Substitutions in a minibinder against an N-acetyltransferase domain-containing protein

The target is an N-acetyltransferase domain-containing protein.

Target sequence: MLVTTTYLEQRSPDDIRPAKAPAEPIDVVRAENPTPEFTRFLYATVGGDWFWVDRLTWSHDQWVERLAKPMVEVWVAWSGGTPAGYVEFIGRSAEDTAVTSDPAPPSTSDTIQLEIASFGLLPGFLGRGIGGHLLTVGCQRAWSVHERWPGVPPVGRVWLHTCSLDGPAALGNYQARGFTPYHTKQTDEAMPPRTPGSWPGPSTSDGQLQT

Starting binder sequence: MPRRERQYFKTKKEARKFILLLLYINFGYPFDESLDVNLIDDDRVLISLFYDEDEDRFVVFIERR

Folding the sequences together gives this model.
Amino acid sequence: MLVTTTYLEQRSPDDIRPAKAPAEPIDVVRAENPTPEFTRFLYATVGGDWFWVDRLTWSHDQWVERLAKPMVEVWVAWSGGTPAGYVEFIGRSAEDTAVTSDPAPPSTSDTIQLEIASFGLLPGFLGRGIGGHLLTVGCQRAWSVHERWPGVPPVGRVWLHTCSLDGPAALGNYQARGFTPYHTKQTDEAMPPRTPGSWPGPSTSDGQLQT
Amino acid sequence: MPRRERQYFKTKKEARKFILLLLYINFGYPFDESLDVNLIDDDRVLISLFYDEDEDRFVVFIERR
Repeated sequence: MLVTTTYLEQRSPDDIRPAKAPAEPIDVVRAENPTPEFTRFLYATVGGDWFWVDRLTWSHDQWVERLAKPMVEVWVAWSGGTPAGYVEFIGRSAEDTAVTSDPAPPSTSDTIQLEIASFGLLPGFLGRGIGGHLLTVGCQRAWSVHERWPGVPPVGRVWLHTCSLDGPAALGNYQARGFTPYHTKQTDEAMPPRTPGSWPGPSTSDGQLQT
Repeated sequence: MPRRERQYFKTKKEARKFILLLLYINFGYPFDESLDVNLIDDDRVLISLFYDEDEDRFVVFIERR
């Protein structure tokens, strides 16, 4: 499958263009003790319509390892006590950026390179003005990660990538919040013929148990 | 420092025409209405066209290198 991937960045916290506040009450709260079960639920449910498949095959131990890394944060948007969406980011030192998929040249600065690794809304929360707000708060928290992790240098750049499978509005939404494209590539990816859907597991979409 | 700016338009057609003229006048492109102007990235300029739902406007982002 031909997939176009666009890489986008903010070079300063001043690049953030805040979204309008949502009409409904939304609380964006850090999951300070993220569990593999909760984070896998967010990933599978948010990404189910958008071909988020890489982490669906992760074992419990792989989730534990990811969530134990320094400078990994999960921020959840709550609508009246229900999760509406989330953002996950990870900070990496200049030494660690050589092992990421980031196509930018390695930095010689002592700053943190901050990747927004996951961002999206759960089904039923799209089109309500929540996404722009969640992304705004996620960027603000990403740029201030050093305030929560003792001894970590300031963030020098926040970056992400999005692909043609992430829906028609994703690229524009990132740019509206102050992200700037810096690289584009096309790859032939081995993807399932259909996205798994927001209801992964041993049951079918009509409630039958798979054997 | 690269010069950055945003221009706002009510319609995609207006935004496209602005980009085509900018490329023709300032960057040596032929004037070609069939050109895909959603993203132009060369050694002199980055131009991106997108929709901002909050403003209900099409946005042309320009970064001169």

All structures and changes in binding described here are computed predictions, and none has been checked by experiment.

1. R6Y, L39M and D56K together outperform the starting design in silico. On the binder's first strand, Arg6 hydrogen bonds to the backbone of target Gln175, but it also lies against target Arg17, putting like charges side by side. Tyr6 gives up the hydrogen bond and keeps the Arg17 contact with a neutral ring, which plausibly relieves the repulsion. Binder Met39 rests on target Pro181 as the leucine does, position 56 makes no lasting contact, and binder Asp52 eases away from target Ala176. No substitution can be credited alone, and all three enter the working design.

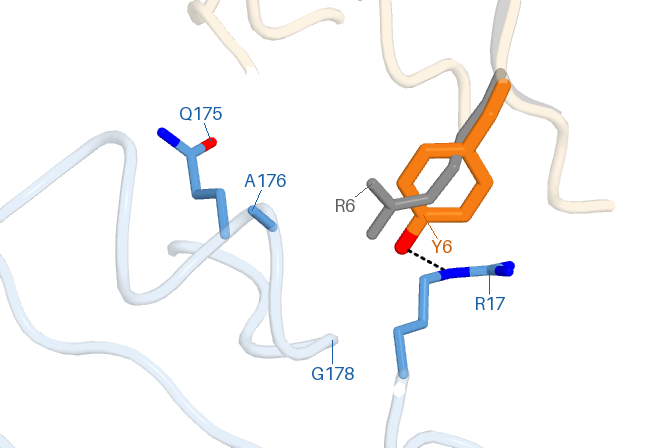
R6Y is shown with target Arg17, Gln175, Ala176 and Gly178, with the old side chain in gray, the new one in orange and the target residues in blue. Dashes in these pictures mark polar contacts in a single prediction; only those that persist from model to model count as bonds in the text.

2. The variant with D41K, D54N and F58Y is predicted to bind worse than the working design. Binder Asp54 sits in a loop, where it hydrogen bonds with target Lys20 and forms a salt bridge with target Arg177. Asn54 keeps the Lys20 bonds and touches target Ala19, but it offers Arg177 only a neutral hydrogen bond, so the lost charge pairing is a likely cost. Binder Lys41 merely grazes target Tyr182, and position 58 has no steady contact either way. None of these substitutions is kept.

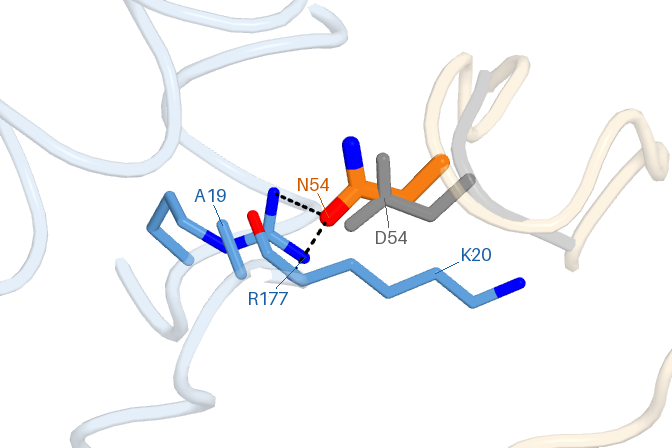
D54N is shown with target Ala19, Lys20 and Arg177.

3. Combining R4K, K13E and F61S is predicted to be damaging. In the working design, binder Arg4 pairs with target Asp15 while sitting near the like charge of target Arg11, and Phe61, on the binder's fourth strand, lies against target Thr180. Lys13, in the binder's helix, has no regular partner on the target. The variant cannot be placed reliably, so its new contacts are unknown. Serine is too small to cover the surface that a phenyl ring does, which makes F61S a reasonable suspect. The working design stays as it is.

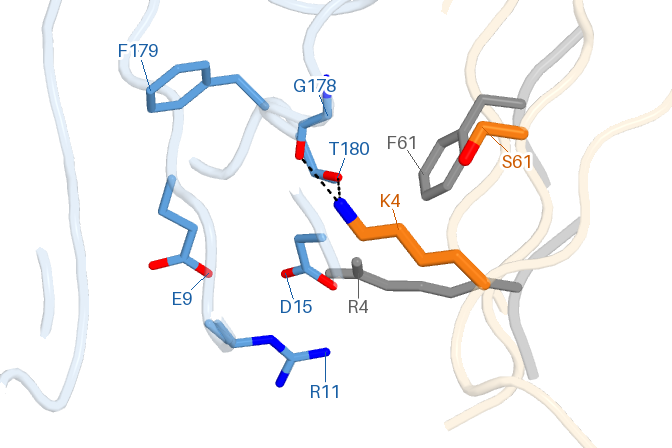
R4K and F61S are shown with target residues including Arg11, Asp15 and Thr180.

4. With I25K and S48T, the binder is predicted to bind better. Ser48, on its third strand, hydrogen bonds to target Gln175. Thr48 preserves that bond and also nestles against target Pro181, as suits a side chain with both a hydroxyl and a methyl group. Binder position 25, in the helix, makes no steady contact before or after, while binder Phe50 loses a contact with target Gly172. The added packing on the proline is the most visible explanation, though it is not tested separately. Both substitutions are carried forward.

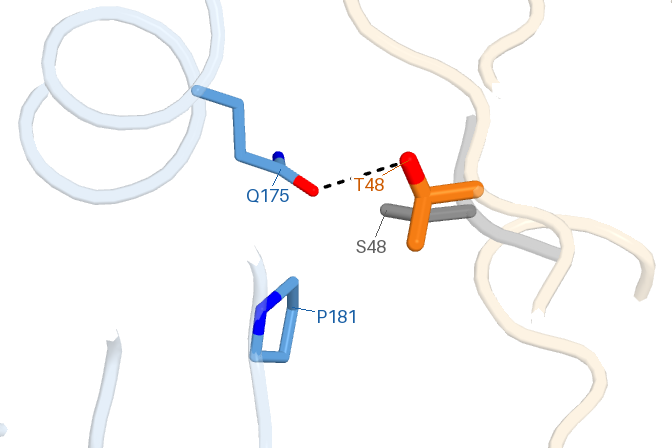
S48T is shown with target Gln175 and Pro181.

5. R4N, Y6Q and L46T underperform the working design by a wide margin in silico. No dependable bound structure emerges, so only the old contacts offer clues. Asparagine at binder position 4 cannot supply the charge that pairs with target Asp15, and glutamine at position 6 lacks the ring that lies against target Arg17. Binder Leu46 only brushes target Thr180 and Pro181, so it has less to lose. Weakening both first-strand contacts at once may explain the drop, and the variant is discarded.

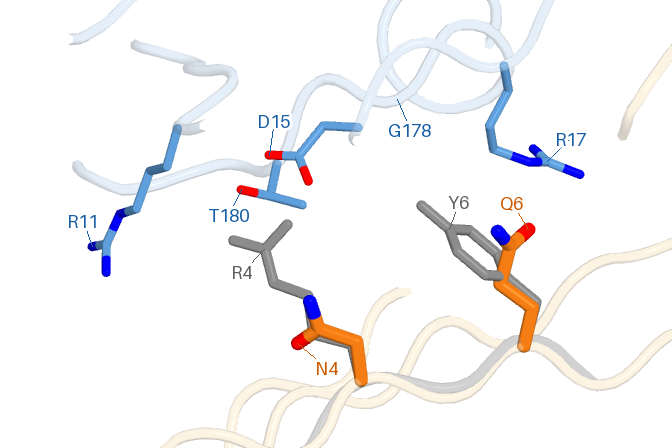
R4N and Y6Q are shown with the variant laid onto the earlier design's pose, near target Arg11, Asp15 and Arg17.

6. The set L46Y, D54W and F61S is predicted to be severely damaging. Tryptophan puts a bulky ring in the binder loop where the small Asp54 fits against target Ala19 and Lys20 and hydrogen bonds with the latter. F61S again removes the ring that covers target Thr180, and L46Y enlarges a residue at the fringe of target Thr180 and Pro181. Crowding and lost packing are both plausible, but the modelled complex is too uncertain to tell them apart. All three are dropped.

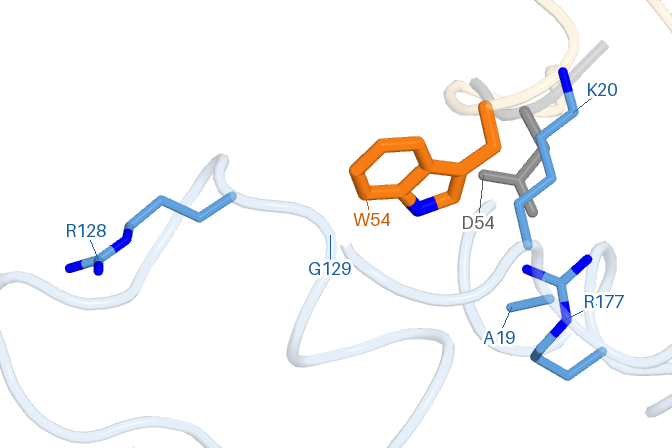
D54W is shown with target Ala19, Lys20, Arg128, Gly129 and Arg177.

7. R4K, Q7K and I47V are predicted to be advantageous as a group. Binder Lys4 retains the salt bridge to target Asp15 and, unlike Arg4, is not close to target Arg11, so it may keep the attraction with less repulsion. Binder positions 7 and 47 have no consistent target contact in either form, while binder Phe50 regains its contact with target Gly172. The result suggests that the loss in variant 3, which also contains R4K, comes from F61S or K13E, although the background differs. These three substitutions join the working design.

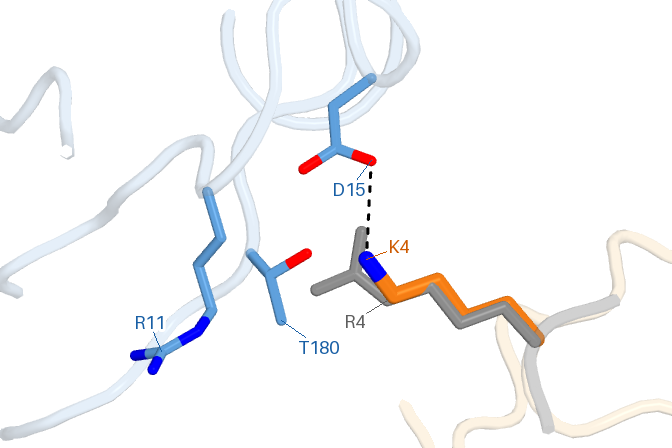
R4K is shown with target Arg11, Asp15 and Thr180.

8. A variant carrying Y6R, L49I and F50E is predicted to bind far worse. Binder Phe50 lies across Gly172, Gln175 and Ala176 of a target helix, where the small glycine and alanine leave room for a flat ring. Glutamate would replace that ring with a charge that is costly to bury. Y6R would also return a positive charge to the vicinity of target Arg17, whereas binder Leu49 has no steady contact to lose. These are inferences from the old contacts, since the variant has no trustworthy placement. It is not kept.

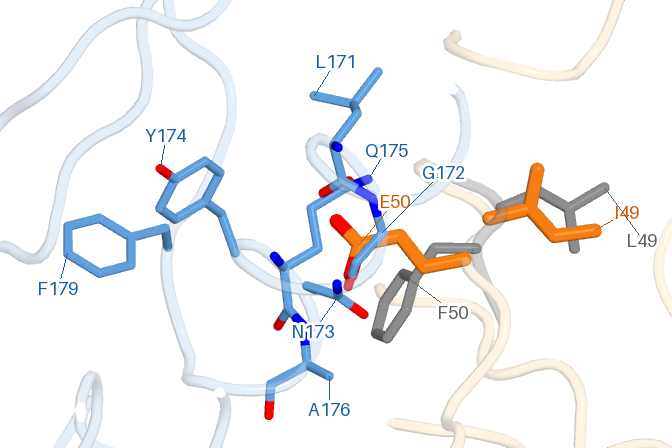
F50E and L49I are shown with the variant laid onto the earlier design's pose, beside target residues including Gly172, Gln175 and Ala176.

9. L21D, I40V and D41K give a variant that outperforms the working design in silico. On the binder's second strand, Asp41 has no stable target partner, whereas the longer Lys41 donates a hydrogen bond to the backbone of target Tyr182. Binder positions 21 and 40 make no lasting contact before or after, so the new bond is the simplest explanation, though indirect effects remain possible. D41K also appears in the unsuccessful variant 2, but there it hardly reaches Tyr182 and comes with D54N. All three substitutions are adopted.

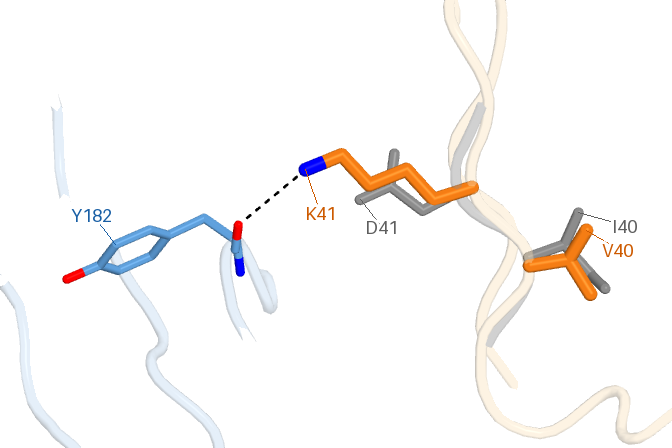
D41K and I40V are shown with target Tyr182.

10. Together, L46I, E53D and D54N are predicted to bind worse. Binder Ile46 makes fuller contact with target Thr180 than the leucine does, while shortening binder Glu53 to aspartate removes a faint touch on target Asn173. Asn54 once more keeps the bonds to target Lys20 and trades the salt bridge with target Arg177 for a hydrogen bond. The echo of variant 2 points toward that lost charge, and the working design is unchanged.

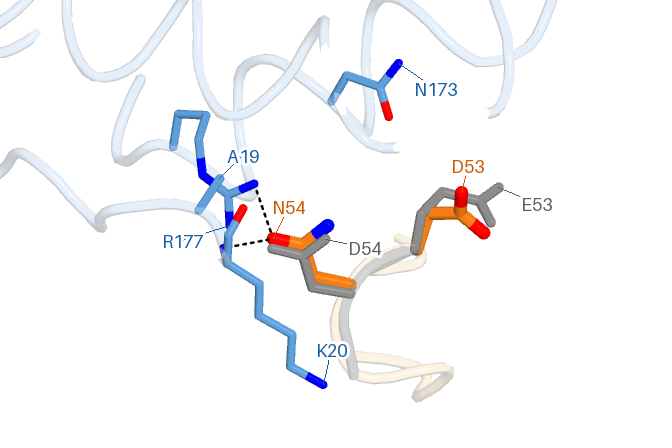
D54N and E53D are shown with target Ala19, Lys20, Asn173 and Arg177.

11. F31Y, L46I and D54N underperform heavily in silico. Binder position 31 is in a loop and does not steadily engage the target with either ring. Ile46 again settles against target Thr180, and Asn54 again meets target Arg177 without a complementary charge. The lost salt bridge fits the direction of the change, but the contacts do not explain why the drop exceeds that of variant 10. Nothing is carried forward.

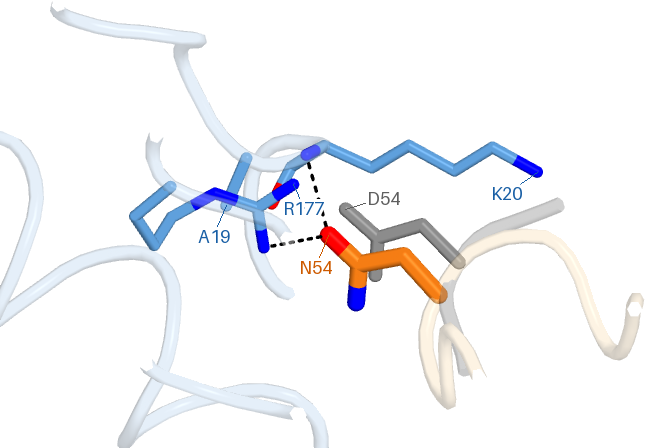
The D54N site is shown alongside target Ala19, Lys20 and Arg177.

12. Introducing K4Y, F50T and D52Y is predicted to be highly damaging. Tyrosine cannot reproduce the salt bridge from binder Lys4 to target Asp15, and threonine is too short to cover the target helix as binder Phe50 does. D52Y adds bulk where the binder only skims target Ala176 and Arg177. Any of these could contribute, and the prediction settles on no clear binding arrangement that would separate them. The variant is set aside.

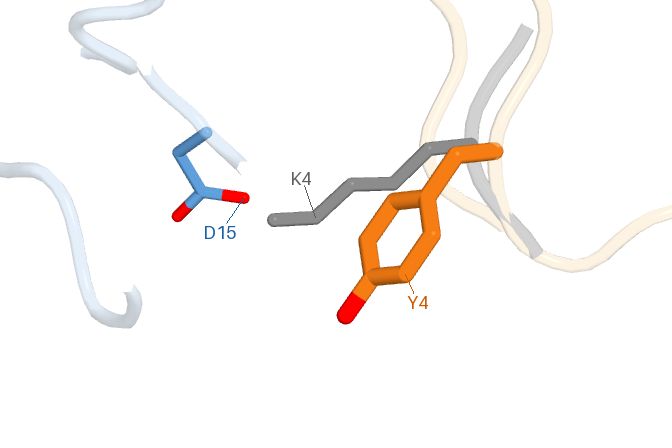
K4Y is shown with the variant laid onto the earlier design's pose, next to target Asp15.

13. The combination of K41V, F50T and E53Q is predicted to bind much worse. A valine side chain cannot make the hydrogen bond from binder Lys41 to target Tyr182, while binder Glu53 has only a marginal contact with target Asn173 at stake. The new contacts cannot be modelled with confidence. Every variant that replaces binder Phe50 suffers a large predicted loss, which suggests that its ring matters, although other substitutions always come along. These three are rejected.

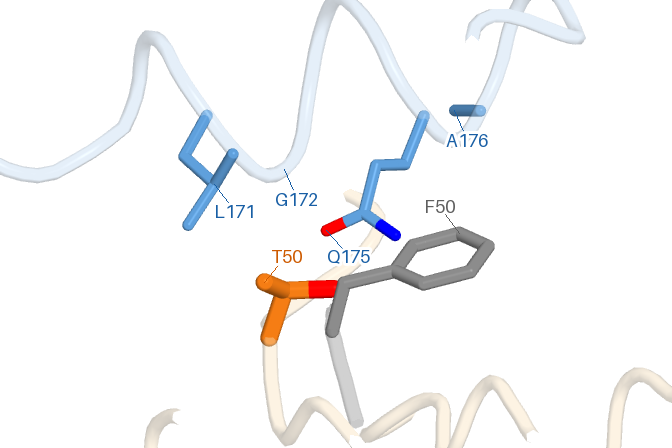
F50T is shown with target Leu171, Gly172, Gln175 and Ala176.

14. L46I and D54N, with no other substitution, strongly underperform the working design in silico. As before, binder Ile46 leans on target Thr180, and Asn54 hydrogen bonds to target Arg177 in place of the salt bridge. The pair is therefore enough for a large predicted loss, without the F31Y of variant 11. The closer contact of Ile46 does not rescue the variant, and L46I may itself share the blame. Neither is retained.

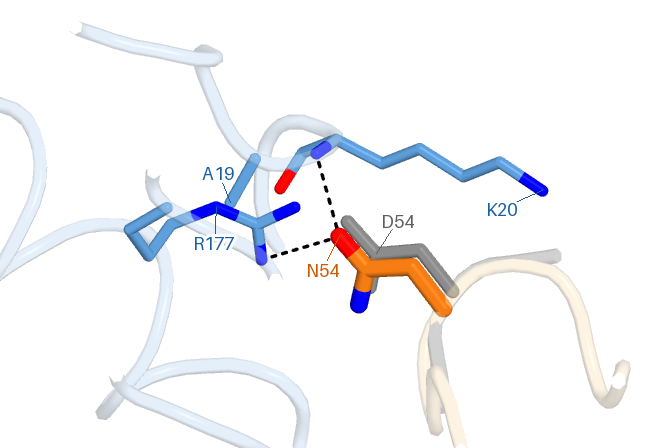
Target Ala19, Lys20 and Arg177 are shown around D54N.

15. Pairing D54N with R57E is predicted to be damaging. Binder Asn54 touches target Ala19 and Lys20 and still bonds to the Lys20 backbone, but the hydrogen bond from its own backbone is gone, as is the salt bridge with target Arg177. Binder position 57 has no steady contact with either charge, and binder Asp52 gains contact with target Ala176. A loss without L46I again implicates D54N, though it is never tested alone. The working design stands.

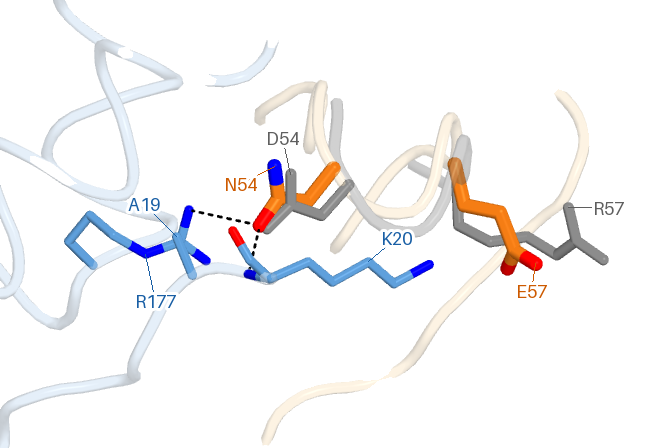
D54N and R57E are shown with target Ala19, Lys20 and Arg177.

The best design overall is variant 9, which carries R4K, R6Y, Q7K, L21D, I25K, L39M, I40V, D41K, I47V, S48T and D56K. It is predicted to bind far better than the starting design, and its interface is modelled with confidence.

Final binder sequence: MPRKEYKYFKTKKEARKFILDLLYKNFGYPFDESLDVNMVKDDRVLVTLFYDEDEKRFVVFIERR

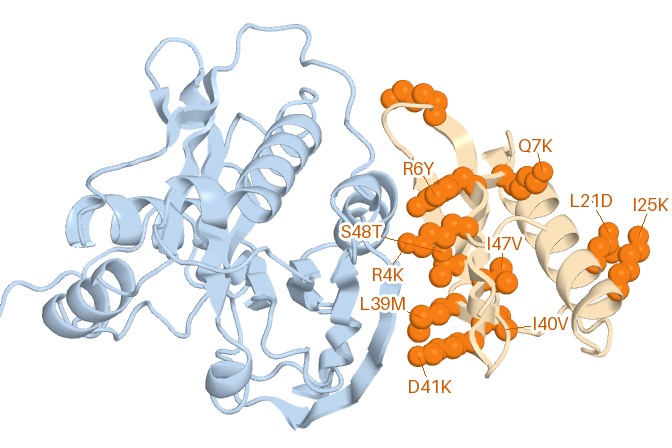
The whole final complex is shown with the target in pale blue, the binder in pale orange and the side chains that differ from the start as orange spheres.

The predictions favor a binder whose charges match their immediate neighbors on the target. Binder position 4 suits a lysine, which reaches target Asp15 while staying clear of Arg11. Position 54 suits an aspartate, which both hydrogen bonds with target Lys20 and pairs with Arg177. Target Arg17 is met by neutral aromatics, with binder Tyr6 lying against it and the unchanged Tyr8 providing a hydrogen bond. A long donor at position 41, here lysine, reaches the backbone of target Tyr182.

For packing, the favored binder has Phe50 over target Gly172, Gln175 and Ala176, Phe61 on target Thr180, and a nonpolar Met39 on target Pro181. Binder Thr48 contacts the same proline while bonding to target Gln175. Because the substitutions come in groups, each preference is an inference. With that limit, the predictions argue against small or charged replacements for the rings at 50 and 61, uncharged residues at 4 or 54, and a positive charge beside target Arg17. None of the variants that replace binder Leu46 brings a predicted gain.